Mutations in a nanobody against a Streptomyces helix-turn-helix protein

The target was a helix-turn-helix domain-containing protein from Streptomyces, possibly a single domain of it.

Target sequence: MRRLPKGEERASLAADFARLYEDEQLSIRAIQARTGYSYTGIRTLLIEARVTFREPARSETTLALADDCARLYRRDLSIRAVAAEVGYGYRYTRDLIVLGGAVLRDGDGRSRTAAVEASR

Starting nanobody, numbered sequentially along the chain like the target: QVQLVESGGGLVQPRGSLRLSCAASGFISSILAISWYRQAPGKEREMVSTITYYGGSTNYSDSVKGRFTISRDNAKNTVYLHMNSLKPEDTAVYYCNADTRRDDPWGQGTQVTVSS

This is the structural model for those sequences.
Amino acid sequence: MRRLPKGEERASLAADFARLYEDEQLSIRAIQARTGYSYTGIRTLLIEARVTFREPARSETTLALADDCARLYRRDLSIRAVAAEVGYGYRYTRDLIVLGGAVLRDGDGRSRTAAVEASR
Amino acid sequence: QVQLVESGGGLVQPRGSLRLSCAASGFISSILAISWYRQAPGKEREMVSTITYYGGSTNYSDSVKGRFTISRDNAKNTVYLHMNSLKPEDTAVYYCNADTRRDDPWGQGTQVTVSS
């Protein structure tokens, strides 16, 4: 995890995080994936930038993320590639792809146990 | 908004090489992925390759695997398509397309012609 800077560098980083959070509508986890700072460090700087945290209006934020995942998946990217880009785990990302309206390709709907058996 | 400008197309002999460029400008931080598409006369536009912005994950259509390579230069905000072992079947207008949260802008296209 990257350590937070001090002084003017800290203020500049906080402004960058605020832009990612407010203007680009990224989650803190997505910012962590892009920047390598800890969840706590990012949240601290968002507080310092006086960001109004989104309520987890679960349906709206989740649907926007699901749409991102589905659009990426439709570009023929693997679930792992989509997960890496959006900053979440494989299973959650797969669920988001389906929620976003994409049809899973052959083999992507299999359970973890079934996938292990198929690879034998 | 994001604007995309392709360059590097041209006329090339079979088995030749070209490098296409897709320069992005504007609200670049909104980009999740850049894809190359191509459209030959009388055919539907087809995806050629994709690269994700942060993960750097790539994907290729079966028709170009092993011959084309997509890459990104973060300092120049430019995505490249390195095309090797070109065939007459690769003749098309090549377009780049960005996945953003607001829209999916297209570049103007660049013509690639592989002589037969």

All structures and binding outcomes here are predictions drawn from a modelled interface, and none was measured.

In the I28T candidate, the predicted interaction with the target was preserved. Binder position 28 lies in CDR1, and neither the original isoleucine nor the smaller, polar threonine made steady contact with the target. The change in chemistry probably had nothing to act on there. The starting sequence remained the best design so far.

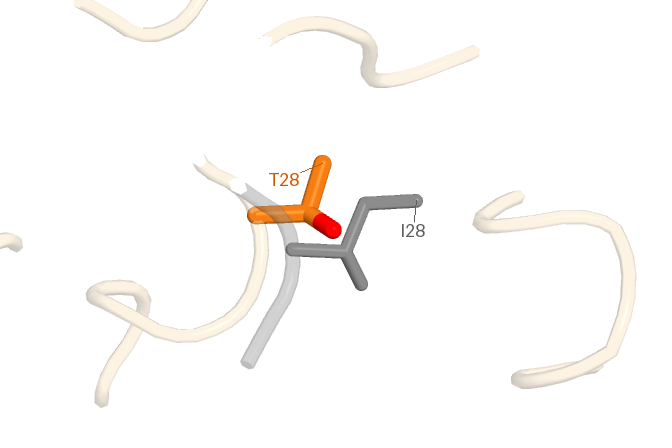
I28T, with no target residue close enough to draw; close-ups show the old side chain in gray, the new one in orange and target residues in blue. These views use one predicted model apiece and draw its polar contacts as dashes; the description keeps to bonds found in a majority of the models.

The D99L mutation was predicted to stabilize the complex. In the binder's CDR3, D99 had formed salt bridges with target R71 and R75 and rested against R75. Leucine gave up the charge pairing and lay against target R71, L72 and R75 instead. The pose shifted as well: binder L32 reached target E85, and binder D104 took over the salt bridges to both arginines.

An arginine has a hydrocarbon stem as well as a charged tip, so two arginines beside a leucine can offer a sizeable nonpolar surface. The likely gain was that L99 covered this surface while another acid met the charges. D99L was carried forward into the best design so far.

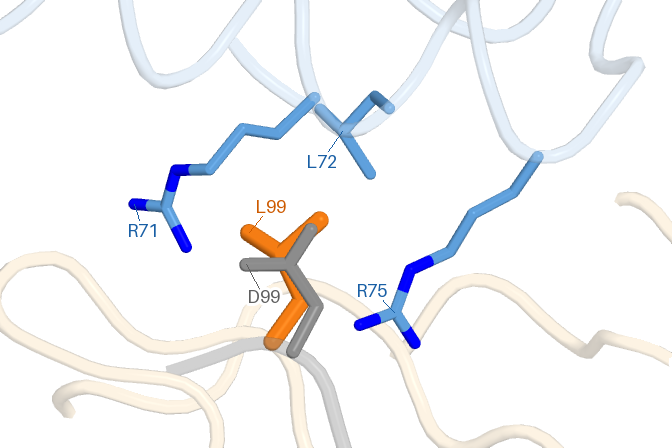
D99L with target R71, L72 and R75.

Predicted binding strength for the N97D candidate was lower than for the best design so far. Binder N97, in CDR3, had hydrogen-bonded to target R75, and the aspartate turned that into a salt bridge. This looks like an upgrade, and the contacts alone did not explain the loss. One possibility is that R75, already paired with binder D104, had little to gain from another acid, while a charged group cost more to strip of water than a neutral amide. N97 was kept.

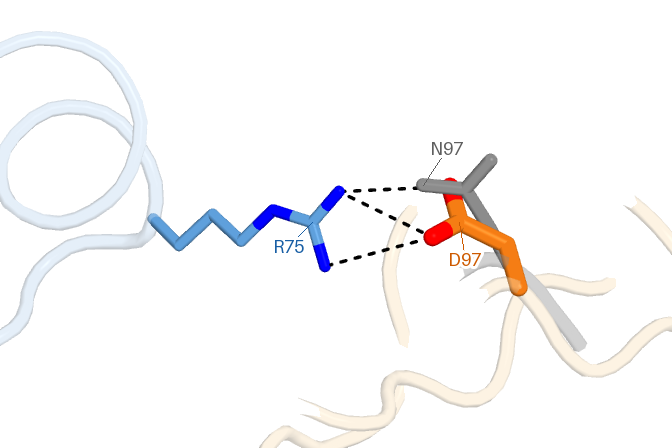
N97D with target R75.

Carrying L32F, the modelled complex appeared about as stable as the best design so far. Binder L32, in CDR1, sat against target D68, L72 and E85, and phenylalanine kept those neighbours while also reaching target R34. Nearby, binder F27 settled against target R19 and L20, and binder S29 gained a backbone hydrogen bond with target R34. However, the backbone hydrogen bond between binder Y53 and target E85 was lost. The gains and the loss may have cancelled, leaving a broader footprint with no clear benefit. The mutation was not carried forward.

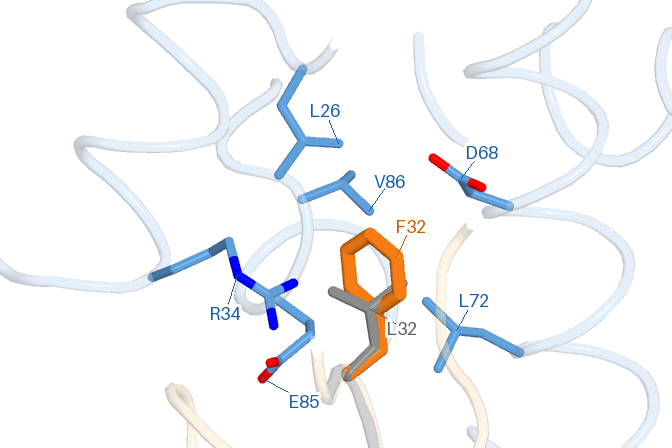
L32F, with the old binder laid onto the new pose, beside target L26, R34, D68, L72, E85 and V86.

As far as predicted binding went, A33F was strongly detrimental. The binder's CDR1 alanine had only grazed target L72 and R75, which might suggest a gap worth filling. With phenylalanine, however, the binder could not be placed reliably on the target, so there were no new contacts to read. The space was probably about right for a methyl group and far too small for a ring. A33 stayed.

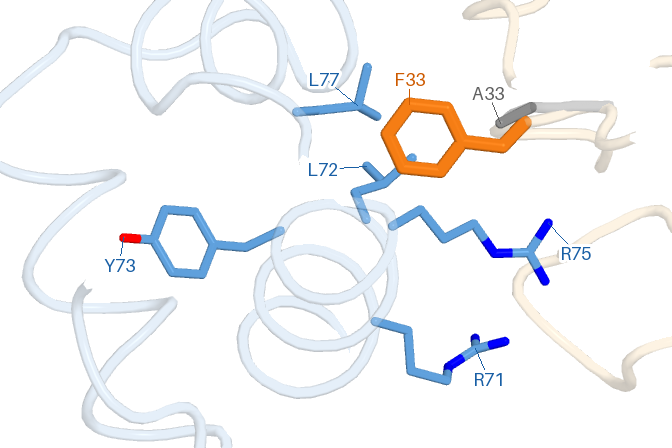
A33F laid onto the earlier design's pose, with target R71, L72, Y73, R75 and L77.

Once L99R was made, the predicted interaction was severely undermined. Binder L99 had nestled against target R71, L72 and R75, whereas the arginine candidate had no dependable pose. It would have brought a long, positively charged side chain to a patch already flanked by positive charges. Repulsion, together with the loss of the leucine's compact fit, was the likely cause, and L99 was retained.

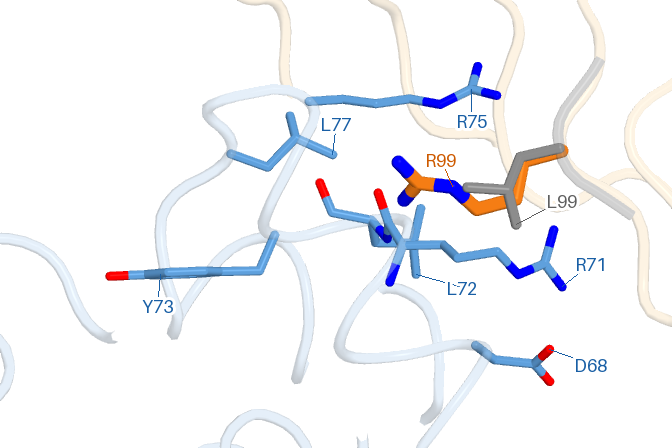
L99R laid onto the earlier design's pose, with target D68, R71, L72, Y73, R75 and L77.

In the T52K candidate, the predicted interaction was greatly weakened. Binder T52, in CDR2, lay against target L77 and E85 and hydrogen-bonded to E85. A lysine could in principle pair with that glutamate, but no trustworthy binding arrangement emerged. Threonine offers a methyl and a hydroxyl close to the backbone, and lysine was probably too long to use the same space. An opposite charge nearby was not enough, and T52 was kept.

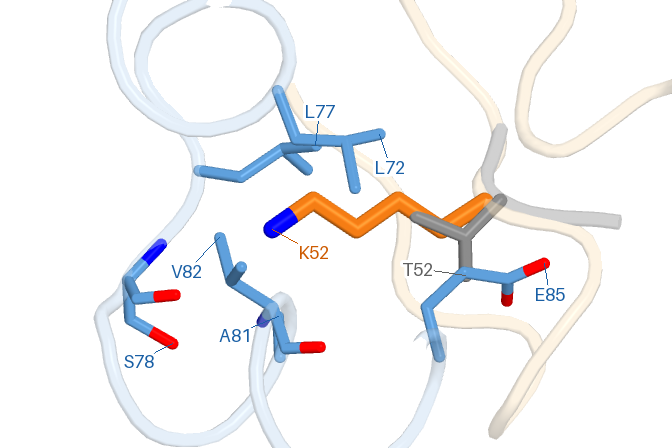
T52K laid onto the earlier design's pose, with target L72, L77, S78, A81, V82 and E85.

The L99F mutation was predicted to destabilize the complex sharply. It kept binder position 99 hydrophobic, yet the leucine's fit against target R71, L72 and R75 gave way to a model with no well-defined placement. Since aspartate and leucine had both been accommodated while arginine and phenylalanine had not, the site appeared to limit size and shape as well as favoring a nonpolar group. Leucine stayed.

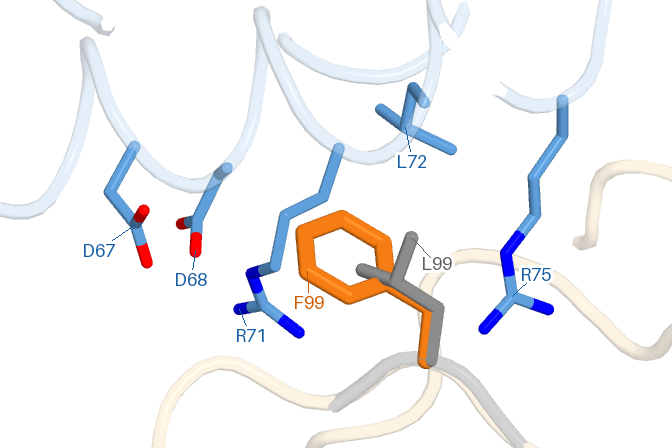
L99F laid onto the earlier design's pose, with target D67, D68, R71, L72 and R75.

Predicted binding strength for S57T was about level with the best design so far. Serine and threonine at this CDR2 position of the binder both rested on target A81. Binder N59 no longer packed against target D76, with no evident overall cost. The extra methyl seemed to be tolerated without adding anything useful, and the mutation was left behind.

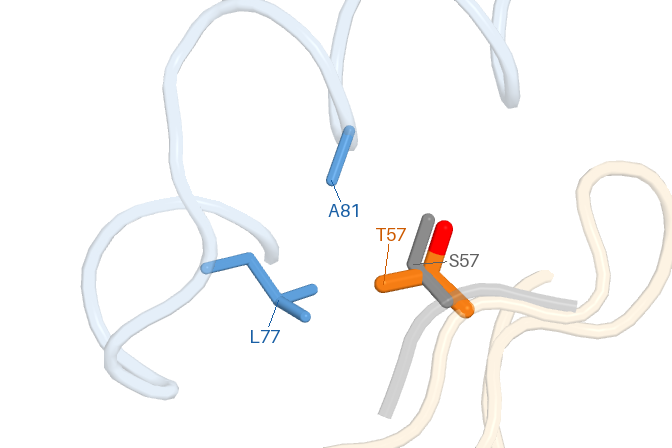
S57T with target L77 and A81.

Carrying N97W, the modelled complex appeared far less stable than the best design so far. Binder N97 had supplied a small amide to hydrogen-bond with target R75, and the tryptophan candidate found no reliable pose. Aromatic rings can stack well on arginine, but only when there is room and a suitable angle. Here the indole probably crowded the site while removing the oxygen that could accept a hydrogen bond from R75. It was not kept.

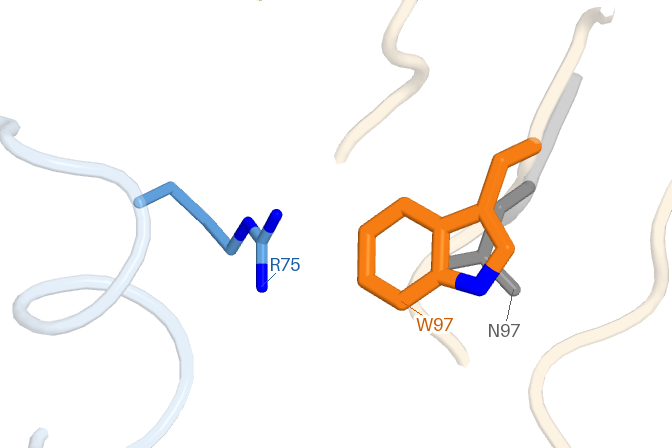
N97W with target R75.

For predicted binding, S35G was detrimental. Binder S35, in CDR1, had hydrogen-bonded to target R75, and glycine barely reached that residue. Other contacts with R75 went too: binder M47, in the framework, no longer lay against it, and binder D104 lost its salt bridge to it. Binder R101 also came close to the like-charged target R34. The small hydroxyl thus seemed to help hold R75 where several other binder residues could engage it. S35 was retained.

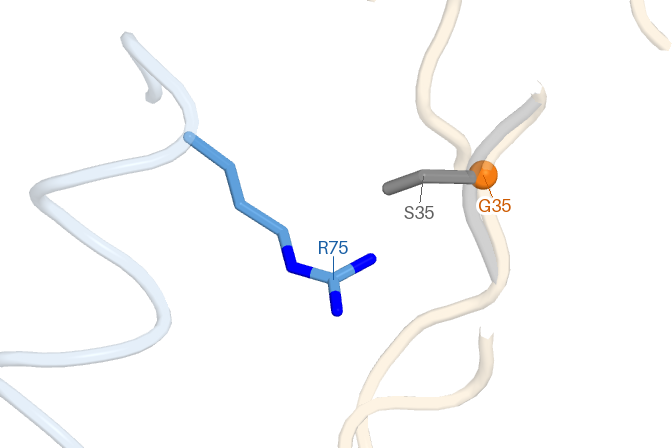
S35G, with the old binder laid onto the new pose, beside target R75.

Once A33Y was made, the predicted interaction was badly undermined. Where the binder's alanine had lightly brushed target L72 and R75, tyrosine left the model without a credible pose. Its hydroxyl did not rescue what phenylalanine had lost, which pointed to ring bulk as the shared problem. A light contact was evidently no guarantee of spare room, and alanine stayed.

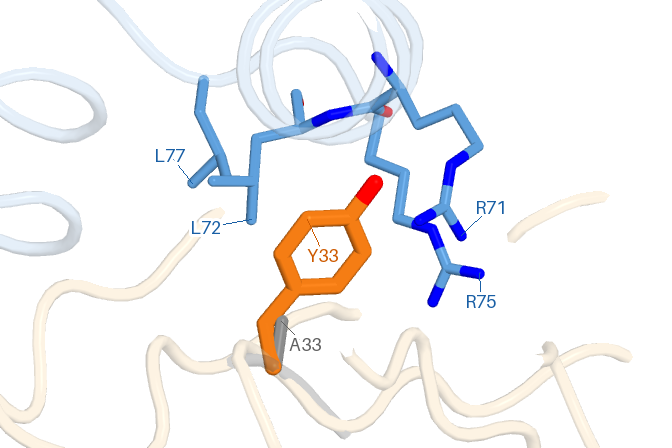
A33Y laid onto the earlier design's pose, with target R71, L72, R75 and L77.

In the N97Y candidate, the predicted interaction was weakened, though less drastically than with tryptophan. The hydrogen bond from binder N97 to target R75 had no identifiable replacement, because the pose was too uncertain to interpret. Tyrosine can hydrogen-bond, but its hydroxyl sits much farther from the backbone than asparagine's amide. With an acid and two aromatics all faring worse, this position seemed to suit a small, neutral, polar side chain. N97 was kept.

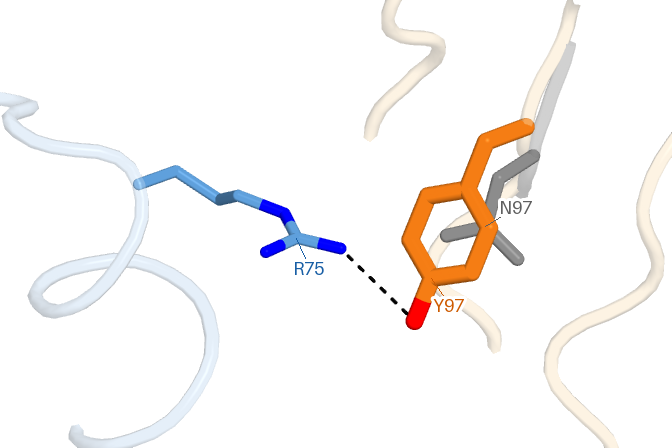
N97Y with target R75.

The D104E mutation was predicted to stabilize the complex. Binder D104, in CDR3, formed salt bridges with target R71 and R75, and glutamate had the same partners, so the contacts did not account for the gain. Its additional methylene may have let the carboxylate reach the arginines with better geometry or less strain. D104E joined D99L in the best design so far.

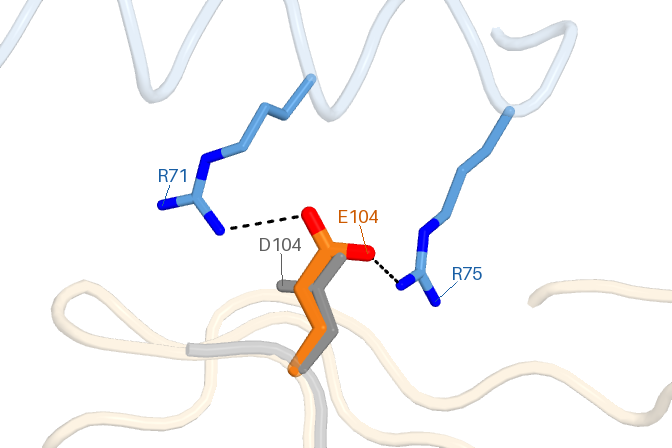
D104E, with the old binder laid onto the new pose, beside target R71 and R75.

Predicted binding strength for R101L was far lower than for the best design so far. Binder R101, in CDR3, had formed a salt bridge with target D68. Leucine only skimmed target D68 and R71, and the pose shifted. This resembled D99L in trading a charge for leucine, but here the new side chain found little surface to cover and no other binder residue was seen to take over the pairing. The salt bridge probably helped anchor the loop, and R101 stayed.

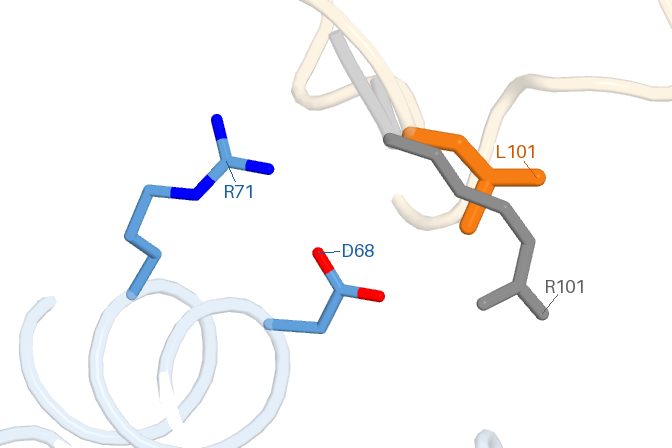
R101L with target D68 and R71.

Carrying Y53K, the modelled complex appeared about as stable as the best design so far. Binder Y53, in CDR2, hydrogen-bonded to target E85 through its backbone, and K53 did the same without forming a salt bridge. A backbone contact can survive very different side chains, which may explain why lysine was tolerated here and not at neighbouring position 52. The mutation was not carried forward.

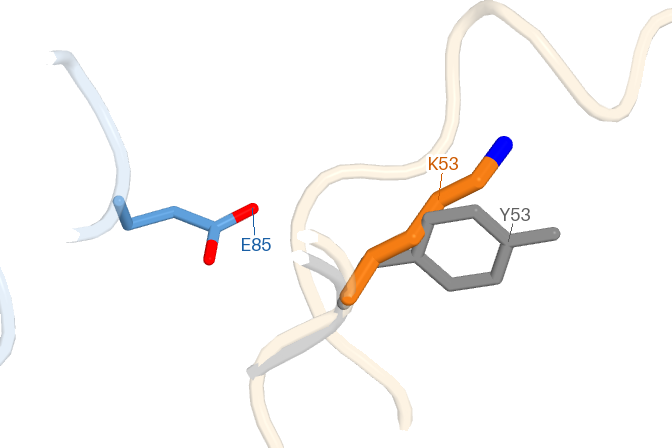
Y53K with target E85.

In terms of predicted binding, T52H was strongly detrimental. Histidine still lay against target L77 and E85, but the hydrogen bond that binder T52 had made to E85 was gone. So were the backbone bond from binder Y53 to target E85, the contact of binder T50 with target L77, and that of binder M47 with target R75. The ring probably pushed this part of the binder out of its close fit. Together with T52K, this suggested that position 52 needed threonine's small size and short hydrogen-bonding reach, so it was left alone.

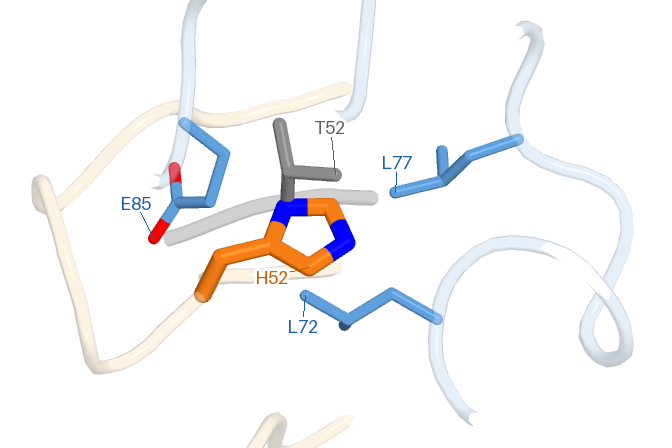
T52H with target L72, L77 and E85.

Once Y53W was made, the predicted interaction was strengthened. Tryptophan kept the backbone hydrogen bond from binder position 53 to target E85 and gained no steady side-chain contact, so the contacts left the improvement unexplained. The indole may have supported a favorable CDR2 shape, though lysine's neutral result showed that an aromatic ring was not required. Y53W was carried forward.

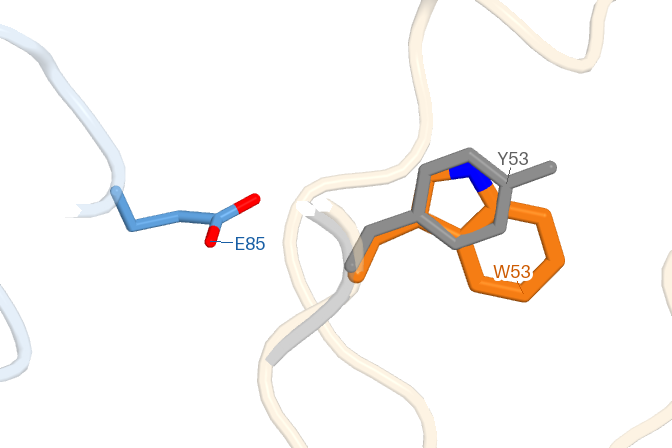
Y53W with target E85.

The best design overall was Y53W+D99L+D104E. It was predicted to bind far better than the starting nanobody, although confidence in its modelled interface was only moderate.

Final sequence: QVQLVESGGGLVQPRGSLRLSCAASGFISSILAISWYRQAPGKEREMVSTITWYGGSTNYSDSVKGRFTISRDNAKNTVYLHMNSLKPEDTAVYYCNALTRRDEPWGQGTQVTVSS

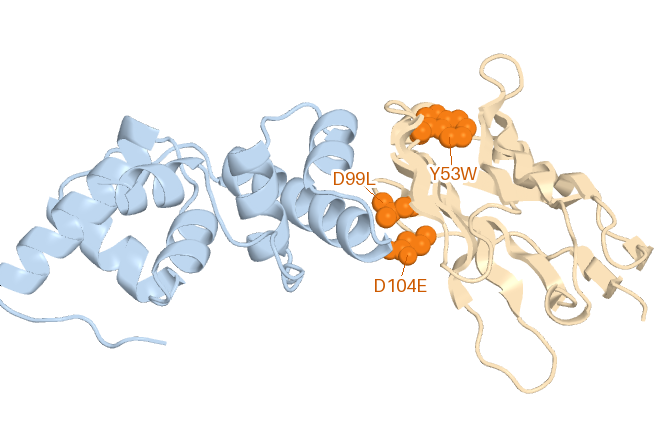
The whole final complex, with the target in pale blue, the binder in pale orange and the side chains that differ from the start as orange spheres.

The predictions favored a binder built around target R75 and its helical neighbours R71 and L72. That patch was best served by a compact hydrophobe at binder position 99, leucine among those tried, and an acid at 104, where glutamate did better than aspartate. Small, neutral hydrogen-bonding residues, binder S35 and N97, suited R75, with binder M47 and T50 resting against it. Target D68 called for a positive partner, supplied by binder R101.

At target E85, the predictions favored binder T52 together with backbone hydrogen bonds from binder positions 53 to 55, and tryptophan was the best side chain tried at 53. Binder positions 28, 32 and 57 tolerated the substitutions tested without clear gain. The changes to avoid in the binder were aromatic rings at 33, 97 and 99, lysine or histidine at 52, arginine at 99, aspartate at 97, and loss of the hydroxyl at 35 or the charge at 101. Across this site, a close fit appeared to matter more than added bulk or an extra opposite charge.